Mutating a minibinder against competence protein ComK

The target is competence protein ComK from an unclassified Absiella, possibly a single domain of it.

Target sequence: MIYLLYEKYPDVYCLSEKGVHCFKDTHSVKLIDRWCLRYGSSYEGRKAACQKVCGIHQKIPILLSEKTKDILFPLSDIRKDECIWLNYRAIISVKTKKDSVCILFEDGKTITLHKDIRGIKRQQTICKMFLNSLMK

Starting binder sequence: MDVEVFFDENSPDYAEFPDRPYVLRIKRKGGGWMIIRFRTEEELVRAARVFLSEEEIRRQLAARRRR

Modelled complex:
Amino acid sequence: MIYLLYEKYPDVYCLSEKGVHCFKDTHSVKLIDRWCLRYGSSYEGRKAACQKVCGIHQKIPILLSEKTKDILFPLSDIRKDECIWLNYRAIISVKTKKDSVCILFEDGKTITLHKDIRGIKRQQTICKMFLNSLMK
Amino acid sequence: MDVEVFFDENSPDYAEFPDRPYVLRIKRKGGGWMIIRFRTEEELVRAARVFLSEEEIRRQLAARRRR
């Protein structure tokens, strides 16, 4: 299970339950597109679905699996270096502390990011709204 | 990429999520950072080895205990 992607040119770092893996010479969008293909879709197709259903134009979550509720959502402009993606399903809690946010993942790993909690909460709300729309 | 590892049981970070004293800290461009905490040295080494050699990780842990 993926917890986080961290784009650091020219590579993408993936945090999972097994530790950190480096995908060499790639971009987060290209890597996510490769994973979407395993579910019979593409990055652009899944992006467009969330854009249309949720009425959003930036920082678009990408649903990987309706069954497991794996959704990768970006925390910043995906065209800029150092974009972080989080997996909606993997997050147990998100708490603020001063100018940072602490995230607890399923297996007890924690991450502290120098970012505003409101951006993360907004993305989580969008993911929940999108999942609810698919359930009808 | 500026990456460091250390052991920390004394900061407010540790107090909020106790039993995770092994720290991987990554400095990002623009003054931001990301901190990942682990329960065990083995977990930290497994994660940090994509950035640093195991020898360097253990050297930093020995030199950078926060007490």

All structures and binding effects here are model predictions, and experiments might show something different.

Q: The starting binder is the first template, the design on which mutations are made. What does I26V+A47L do to it?

A: Predicted affinity falls sharply. In the template, binder Ala47 on helix 1 rests against target Val20, while binder Ile26 only grazes target Tyr6. The mutant cannot be placed reliably on the target. Leucine may be too bulky beside Val20, though shortening residue 26 could also disturb the binder's fold.

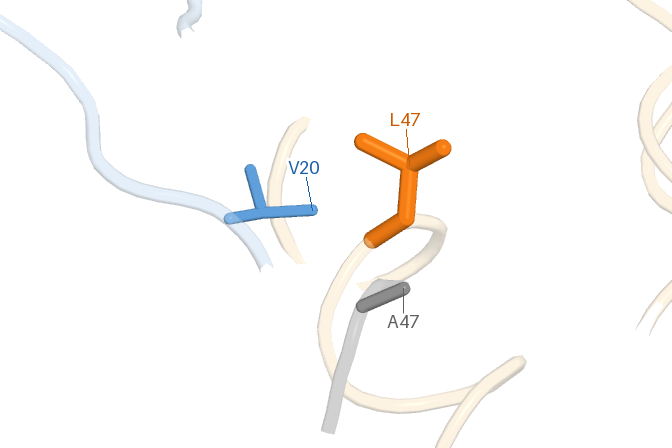
A47L beside target Val20, with the old side chain gray, the new one orange and the target blue. Dashes in these pictures mark polar contacts in a single prediction; the discussion ignores those that don't recur across predictions.

Q: How does D13L+R28K+R39P fare?

A: It is a poorer predicted binder. Binder Leu13 cannot keep the aspartate's salt bridge to target Lys97. Binder Lys28 still meets target Tyr6 and Glu82, but loses arginine's salt bridge and hydrogen bond to Glu82 and its contact with Ile84, and lies near the like charge of target Lys115. The backbone hydrogen bond from binder Arg37 to target Thr110 also goes, perhaps because the nearby proline distorts the strand.

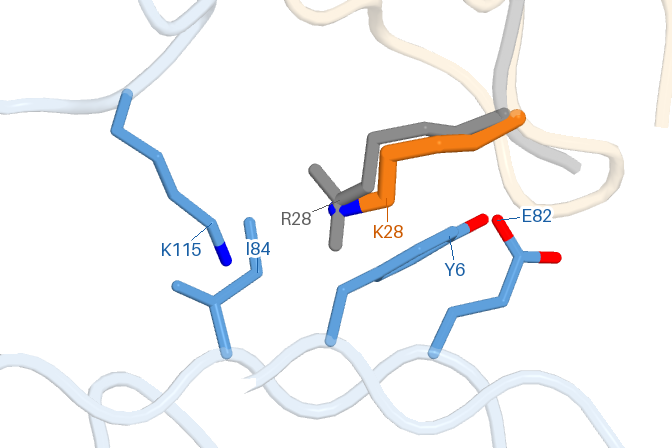
R28K with target Tyr6, Glu82, Ile84 and Lys115.

Q: What follows from R46E+F51L, both in helix 1?

A: The pair is expected to hurt. Binder Phe51 spans target Tyr13 and Val20, whereas leucine reaches only Tyr13, and binder Val50 also loses Val20. Binder Glu46 gives up arginine's faint contact with target Lys18 and Val20. Thinner coverage of this hydrophobic patch is a plausible cause.

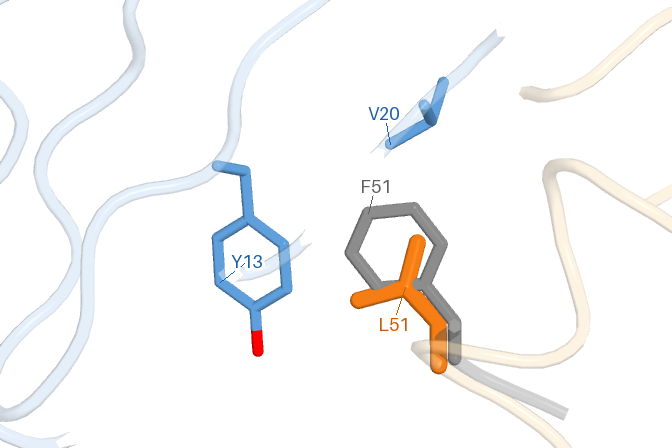
F51L with target Tyr13 and Val20.

Q: What is the effect of M1D+M34Y+A47I?

A: It brings a large predicted loss. In the template, binder Met1 lies against target Tyr6, Lys8 and Tyr13, and binder Met34 on strand 3 nestles among target Leu4, Tyr6, Ile111 and Leu113. The mutant has no dependable binding arrangement. Charge at position 1, a rigid ring at 34 or extra bulk at 47 could each be responsible.

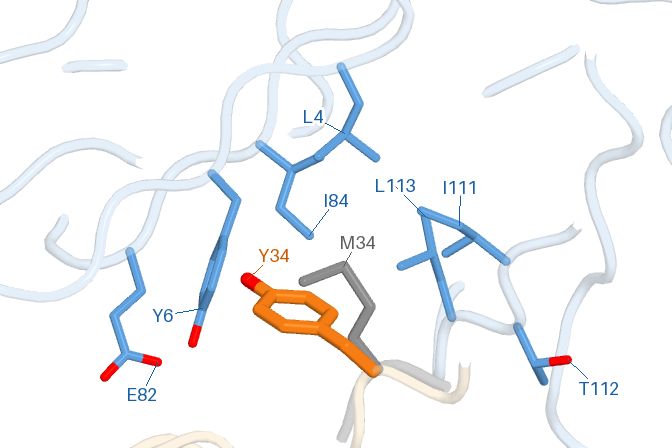
M34Y amid target residues including Leu4, Tyr6, Ile111 and Leu113.

Q: How does R28H+I35W compare with the template?

A: Predicted affinity is about unchanged, and the template stays. Binder His28 trades the salt bridge with target Glu82 for a hydrogen bond to target Tyr6, while touching both. Binder Trp35 keeps the backbone hydrogen bond to target Thr112, which needs no particular side chain. A new salt bridge from binder Glu16 to target Lys95 may help offset the losses.

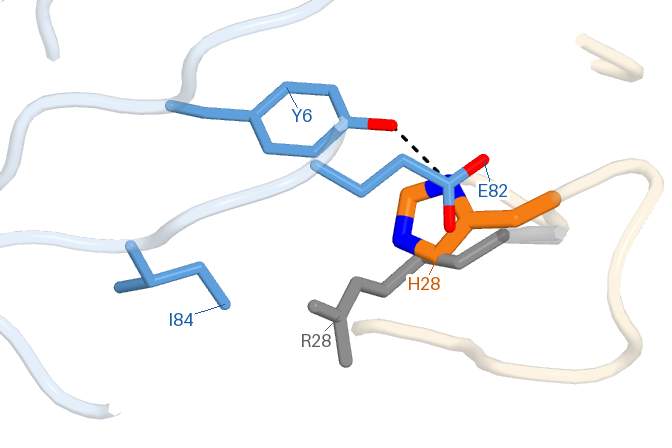
R28H with target Tyr6, Glu82 and Ile84.

Q: What happens with M1D+P12E+R28N?

A: The calculation disfavors it. Binder Asp1 loses methionine's contacts with target Tyr6, Lys8 and Tyr13, and binder Asn28 touches only target Glu82, without a salt bridge. Binder Pro12 had little to lose, merely brushing target Lys97. The short polar replacements probably leave the surface around Tyr6 less well covered.

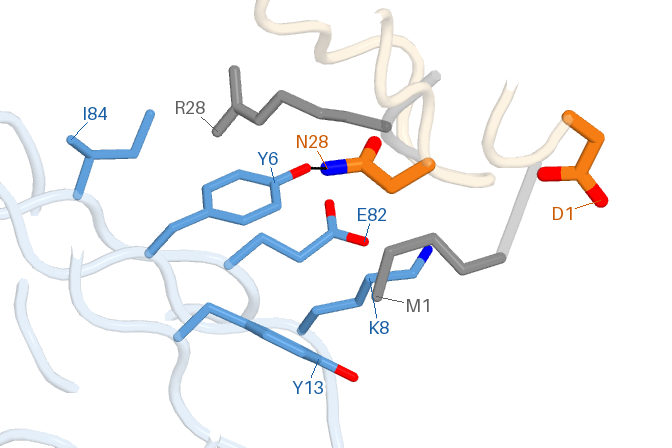
R28N and M1D with target Tyr6, Lys8, Tyr13, Glu82 and Ile84.

Q: F38L+V50I+F51L exchanges hydrophobic residues for others. What results?

A: The design is a much poorer predicted binder. In the template, binder Phe38 lies along target Lys109, and binder Val50 and Phe51 cover target Tyr13 and Val20. The mutant finds no reliable placement, suggesting that shape matters here as well as hydrophobicity.

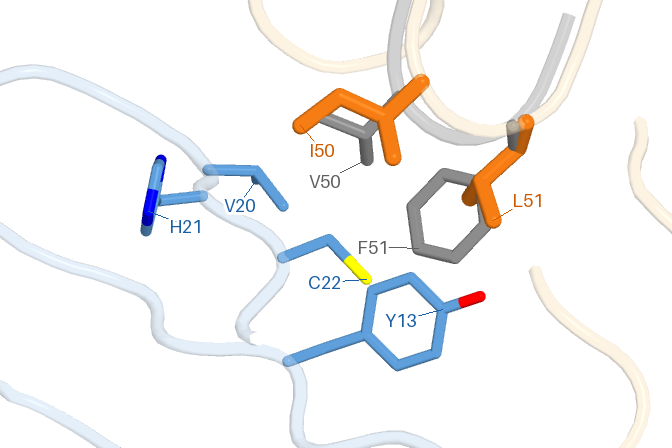
V50I and F51L with target Tyr13, Val20, His21 and Cys22.

Q: What does R20V+R39Q do?

A: Predicted affinity rises, and this design becomes the template. Binder Val20 gives up arginine's hydrogen bond to the backbone of target Gly108 and only skims Gly108 and Thr110. Binder position 39 has no lasting target contact before or after. Binder Ile35 now leans on target Thr112, but binder Arg28 leaves target Tyr6 and Ile84. These contacts do not readily explain the gain, though removing positive charge near a lysine-rich target surface may contribute.

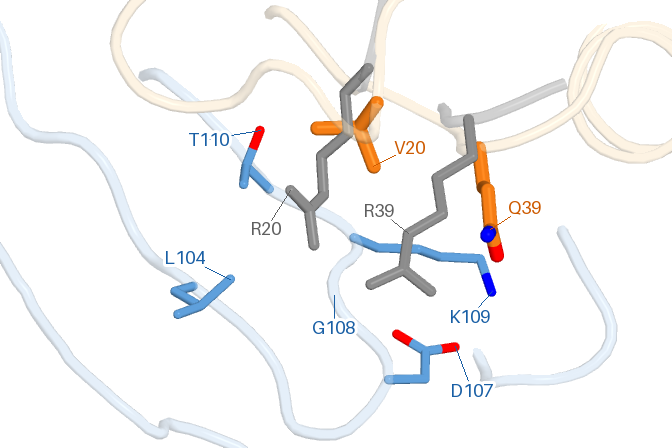
R20V and R39Q with target Leu104 and Asp107 through Thr110.

Q: How does this template respond to D13S+F17K+F38W?

A: The result is a predicted loss. Binder Ser13 drops the salt bridge to target Lys97, and binder Lys17 exchanges phenylalanine's contacts with target Cys102 and Thr110 for Gly108. Salt bridges from binder Glu16 and Glu43 vanish too. Binder Trp38 keeps target Lys109 and reaches on to Leu15, Gly19 and Val20, but the wider contact apparently does not compensate.

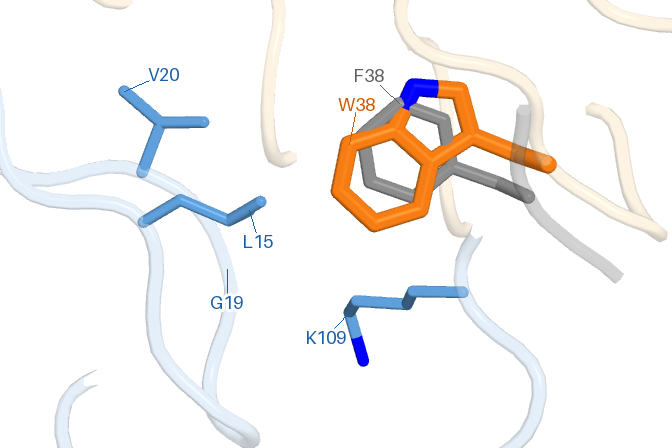
F38W with target Leu15, Gly19, Val20 and Lys109.

Q: What comes of R25A+R28M+G30H?

A: It is favored by the calculation and becomes the template. Binder Met28 replaces arginine's polar bonds to target Glu82 with close contact against Glu82 and Ile84, the latter a natural partner for a flexible nonpolar chain. Binder His30 just brushes Glu82, and position 25 stays off the target. Elsewhere, binder Tyr14 gains target Cys102, and binder Phe17 gains target Lys95 and Leu104. No single mutation can be credited.

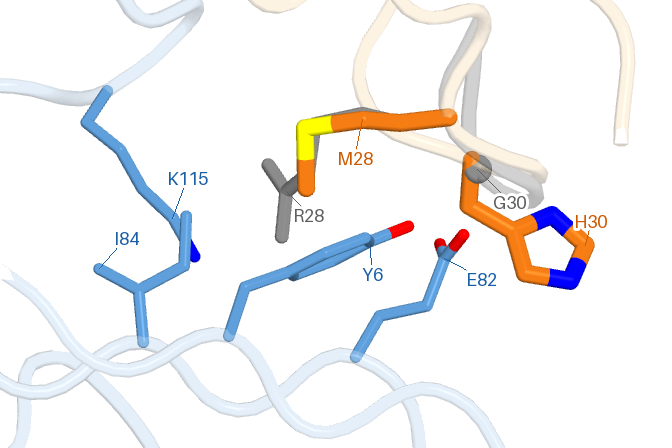
R28M and G30H with target Tyr6, Glu82, Ile84 and Lys115.

Q: What does P18A+M28R+M34L change?

A: There is no clear predicted gain or loss, so the template is kept. Binder Ala18 loses proline's contacts with target Leu104 and Gly108, while binder Arg28 restores the salt bridge to target Glu82 and leaves Ile84. Binder Leu34 keeps target Tyr6, Ile111 and Leu113 and adds Leu4. The mutations may each be tolerated, or their effects may cancel.

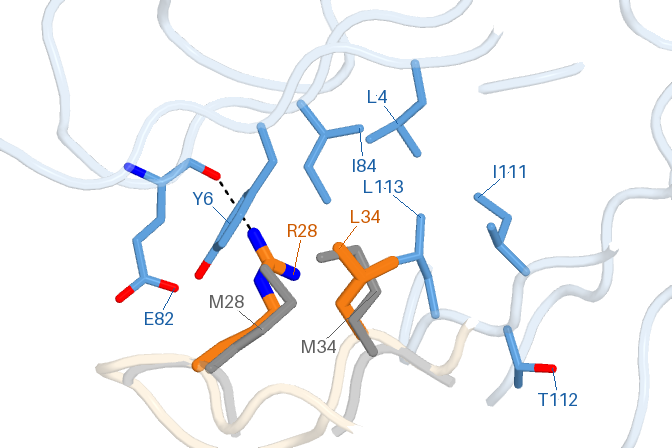
M34L and M28R among target residues including Leu4, Tyr6, Glu82, Ile111 and Leu113.

Q: How does F38K+F51L fare?

A: It is strongly disfavored by the calculation. The mutations remove the binder's aromatic rings from target Lys109 and from target Tyr13 and Val20, and no trustworthy complex emerges. Binder Lys38 may be repelled by Lys109, compounding the shorter reach of leucine at 51.

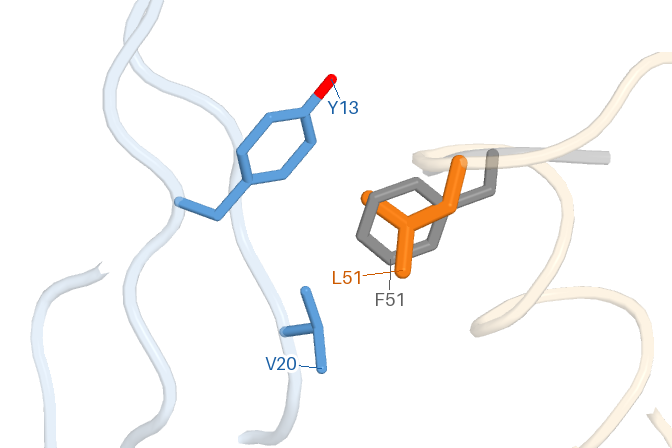
F51L beside target Tyr13 and Val20.

Q: What is the outcome of E43K+V50I?

A: Predicted affinity falls steeply. Binder Glu43 on helix 1 forms a salt bridge with target Lys109, despite lying near target Asp107, whereas lysine makes no lasting contact. Binder Ile50 touches target Tyr13 and Val20 just as valine does, but binder Tyr14 and Phe17 lose some of their contacts. The charge reversal is a likely contributor, though added bulk at 50 cannot be excluded.

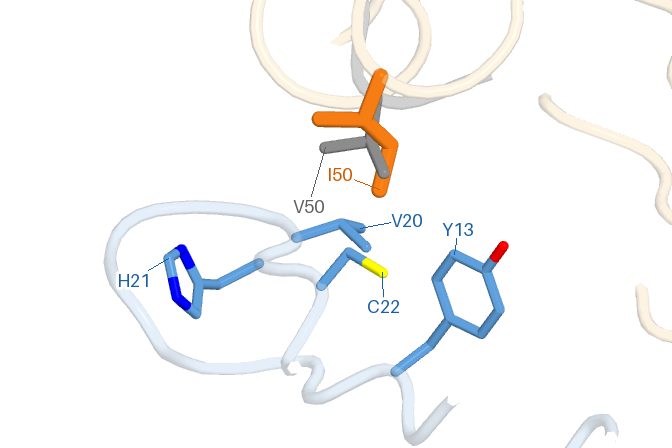
V50I with target Tyr13, Val20, His21 and Cys22.

Q: What about Y14K+F17V+I36S?

A: This set is expected to hurt greatly. The template's Tyr14 and Phe17 together cover target Lys95, Cys102, Leu104 and Thr110, and its Ile36 meets target Ile111. The mutant's position on the target is uncertain. It probably loses too much nonpolar surface, and binder Lys14 may also repel Lys95.

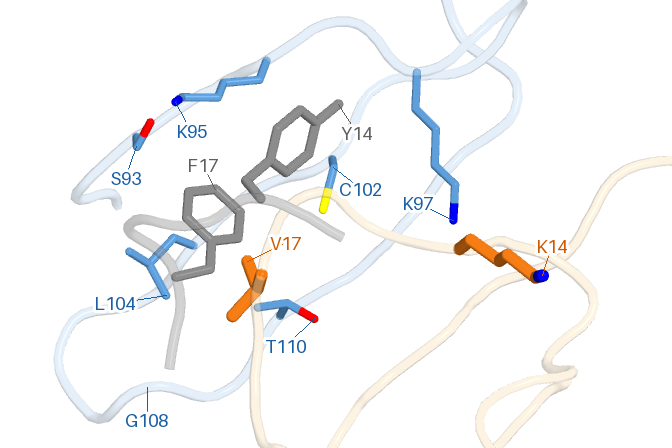
F17V and Y14K, laid onto the template's pose, near target Lys95, Cys102, Leu104 and Thr110.

Q: How does F17I+A47G compare?

A: It is a poorer predicted binder. Binder Ile17 retains target Leu104 but loses the ring's contacts with Lys95, Cys102 and Thr110. Binder Gly47 hardly reaches target Val20 without alanine's methyl group, and glycine may also loosen the helix. Either loss could account for the result.

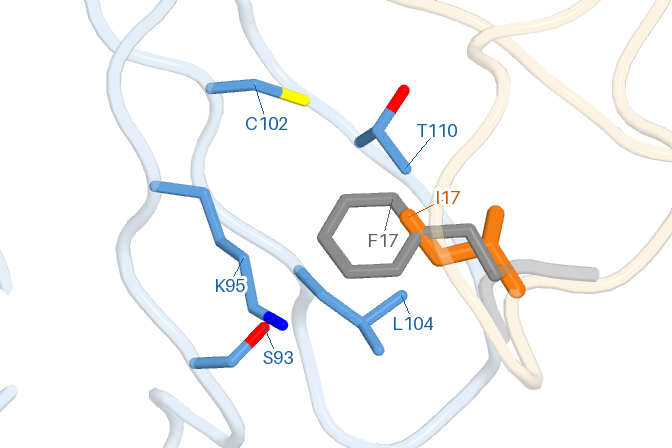
F17I with target Ser93, Lys95, Cys102, Leu104 and Thr110.

Q: What does E16K+A47D do?

A: A large predicted loss follows. Binder Lys16 forfeits glutamate's salt bridge to target Lys95, and neighboring binder Phe17 and Pro18 lose some contact as well. Binder Asp47 still meets target Val20 and adds Gly19, but pressing a carboxylate against a nonpolar side chain is probably costly, since it must shed water.

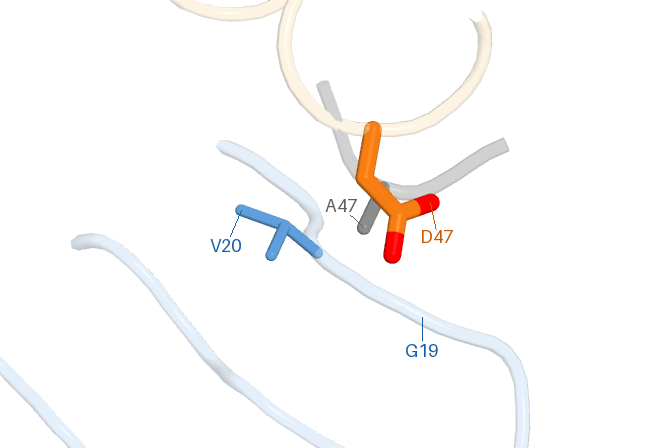
A47D with target Gly19 and Val20.

Q: And how does E16K+I35A turn out?

A: Predicted affinity falls. Binder Lys16 touches target Lys97 instead of pairing with Lys95. Binder Ala35 keeps the backbone hydrogen bond to target Thr112 but loses the side-chain contact, and binder Tyr14 and Phre17 lose some of their usual partners. The milder loss than with E16K+A47D suggests that Asp47 costs more than Ala35.

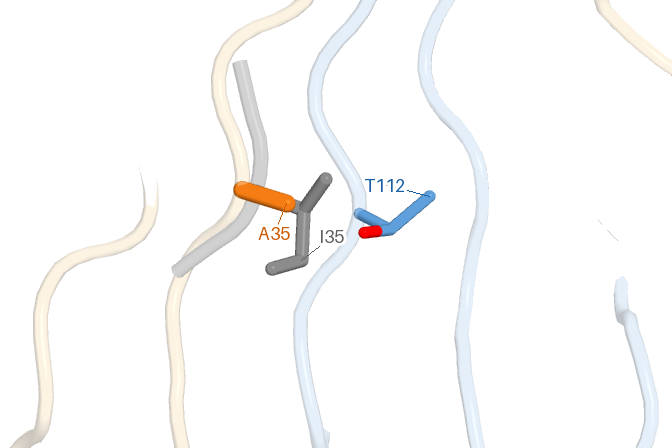
I35A with target Thr112.

Q: What is the effect of V20I+K27N+F51V?

A: The calculation heavily disfavors it. Binder Val51 holds target Tyr13 but misses target Val20, as leucine did earlier. Binder positions 20 and 27 have only glancing contacts to begin with, around target Gly108 and Glu82 respectively, yet binder Pro18 now loses target Leu104 and Gly108. Both the missing ring and a shifted loop may contribute.

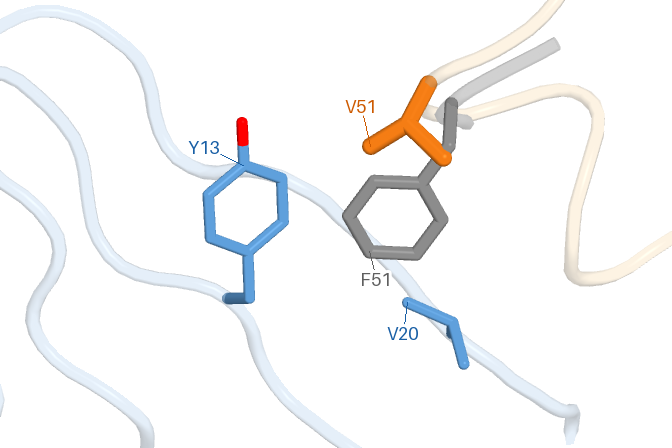
F51V with target Tyr13 and Val20.

Q: What happens with M1W+Y14N+M28I?

A: It is a far poorer predicted binder. Binder Trp1 keeps target Lys8 and Tyr13, adding contact with Tyr6 and a hydrogen bond to Tyr13. However, binder Asn14 loses tyrosine's hold on target Lys95 and Cys102, and binder Ile28 meets target Tyr6 instead of Glu82 and Ile84. Those losses may outweigh anything the tryptophan offers.

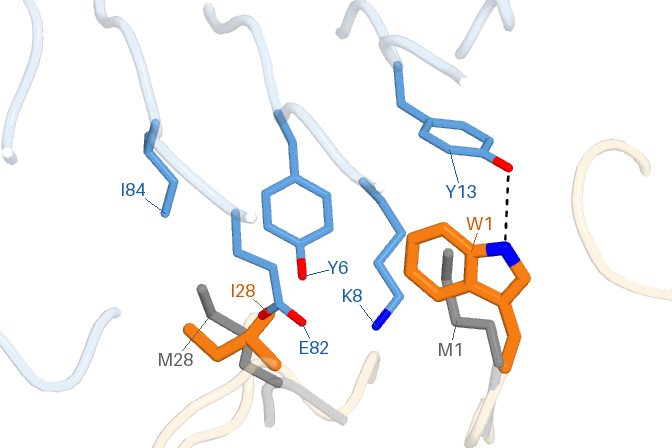
M1W and M28I with target Tyr6, Lys8, Tyr13, Glu82 and Ile84.

The best design overall carries R20V+R25A+R28M+G30H+R39Q. It is a far better predicted binder than the start, and its interface is modelled with confidence.

Final binder sequence: MDVEVFFDENSPDYAEFPDVPYVLAIKMKHGGWMIIRFQTEEELVRAARVFLSEEEIRRQLAARRRR

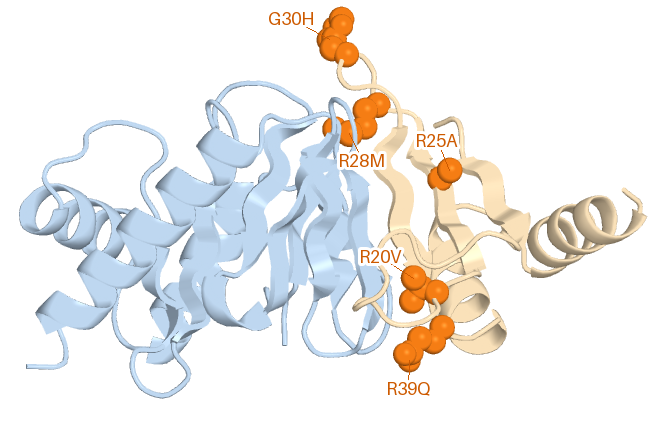
The final complex, with the target pale blue, the binder pale orange and side chains that differ from the start as orange spheres.

The predictions favor a binder that pairs its strand 3 with the target's sheet, through backbone hydrogen bonds from binder residues 35 and 37 to target Thr112 and Thr110. Nonpolar side chains support that pairing: methionine or leucine at binder position 34 against target Tyr6, Ile111 and Leu113, and isoleucine at 36 against Ile111. On helix 1, they favor a small alanine at 47, valine at 50 and phenylalanine at 51, together covering target Tyr13 and Val20.

In the binder's loop, aromatic Tyr14 and Phe17 suit the target surface around Cys102 and Leu104. Acidic binder residues 13, 16 and 43 complement target Lys97, Lys95 and Lys109, with binder Phe38 also lying along Lys109. Binder position 28, beside target Glu82, appears to accept methionine, arginine or histidine, and the arginines at 20, 25 and 39 seem dispensable.

Since every design changes several residues, these preferences are inferences. The predictions argue against placing lysine opposite the target's lysines, removing the rings at binder positions 14, 17, 38 and 51, putting aspartate at 1, enlarging residue 50, or replacing Ala47 with anything bulkier, charged or smaller.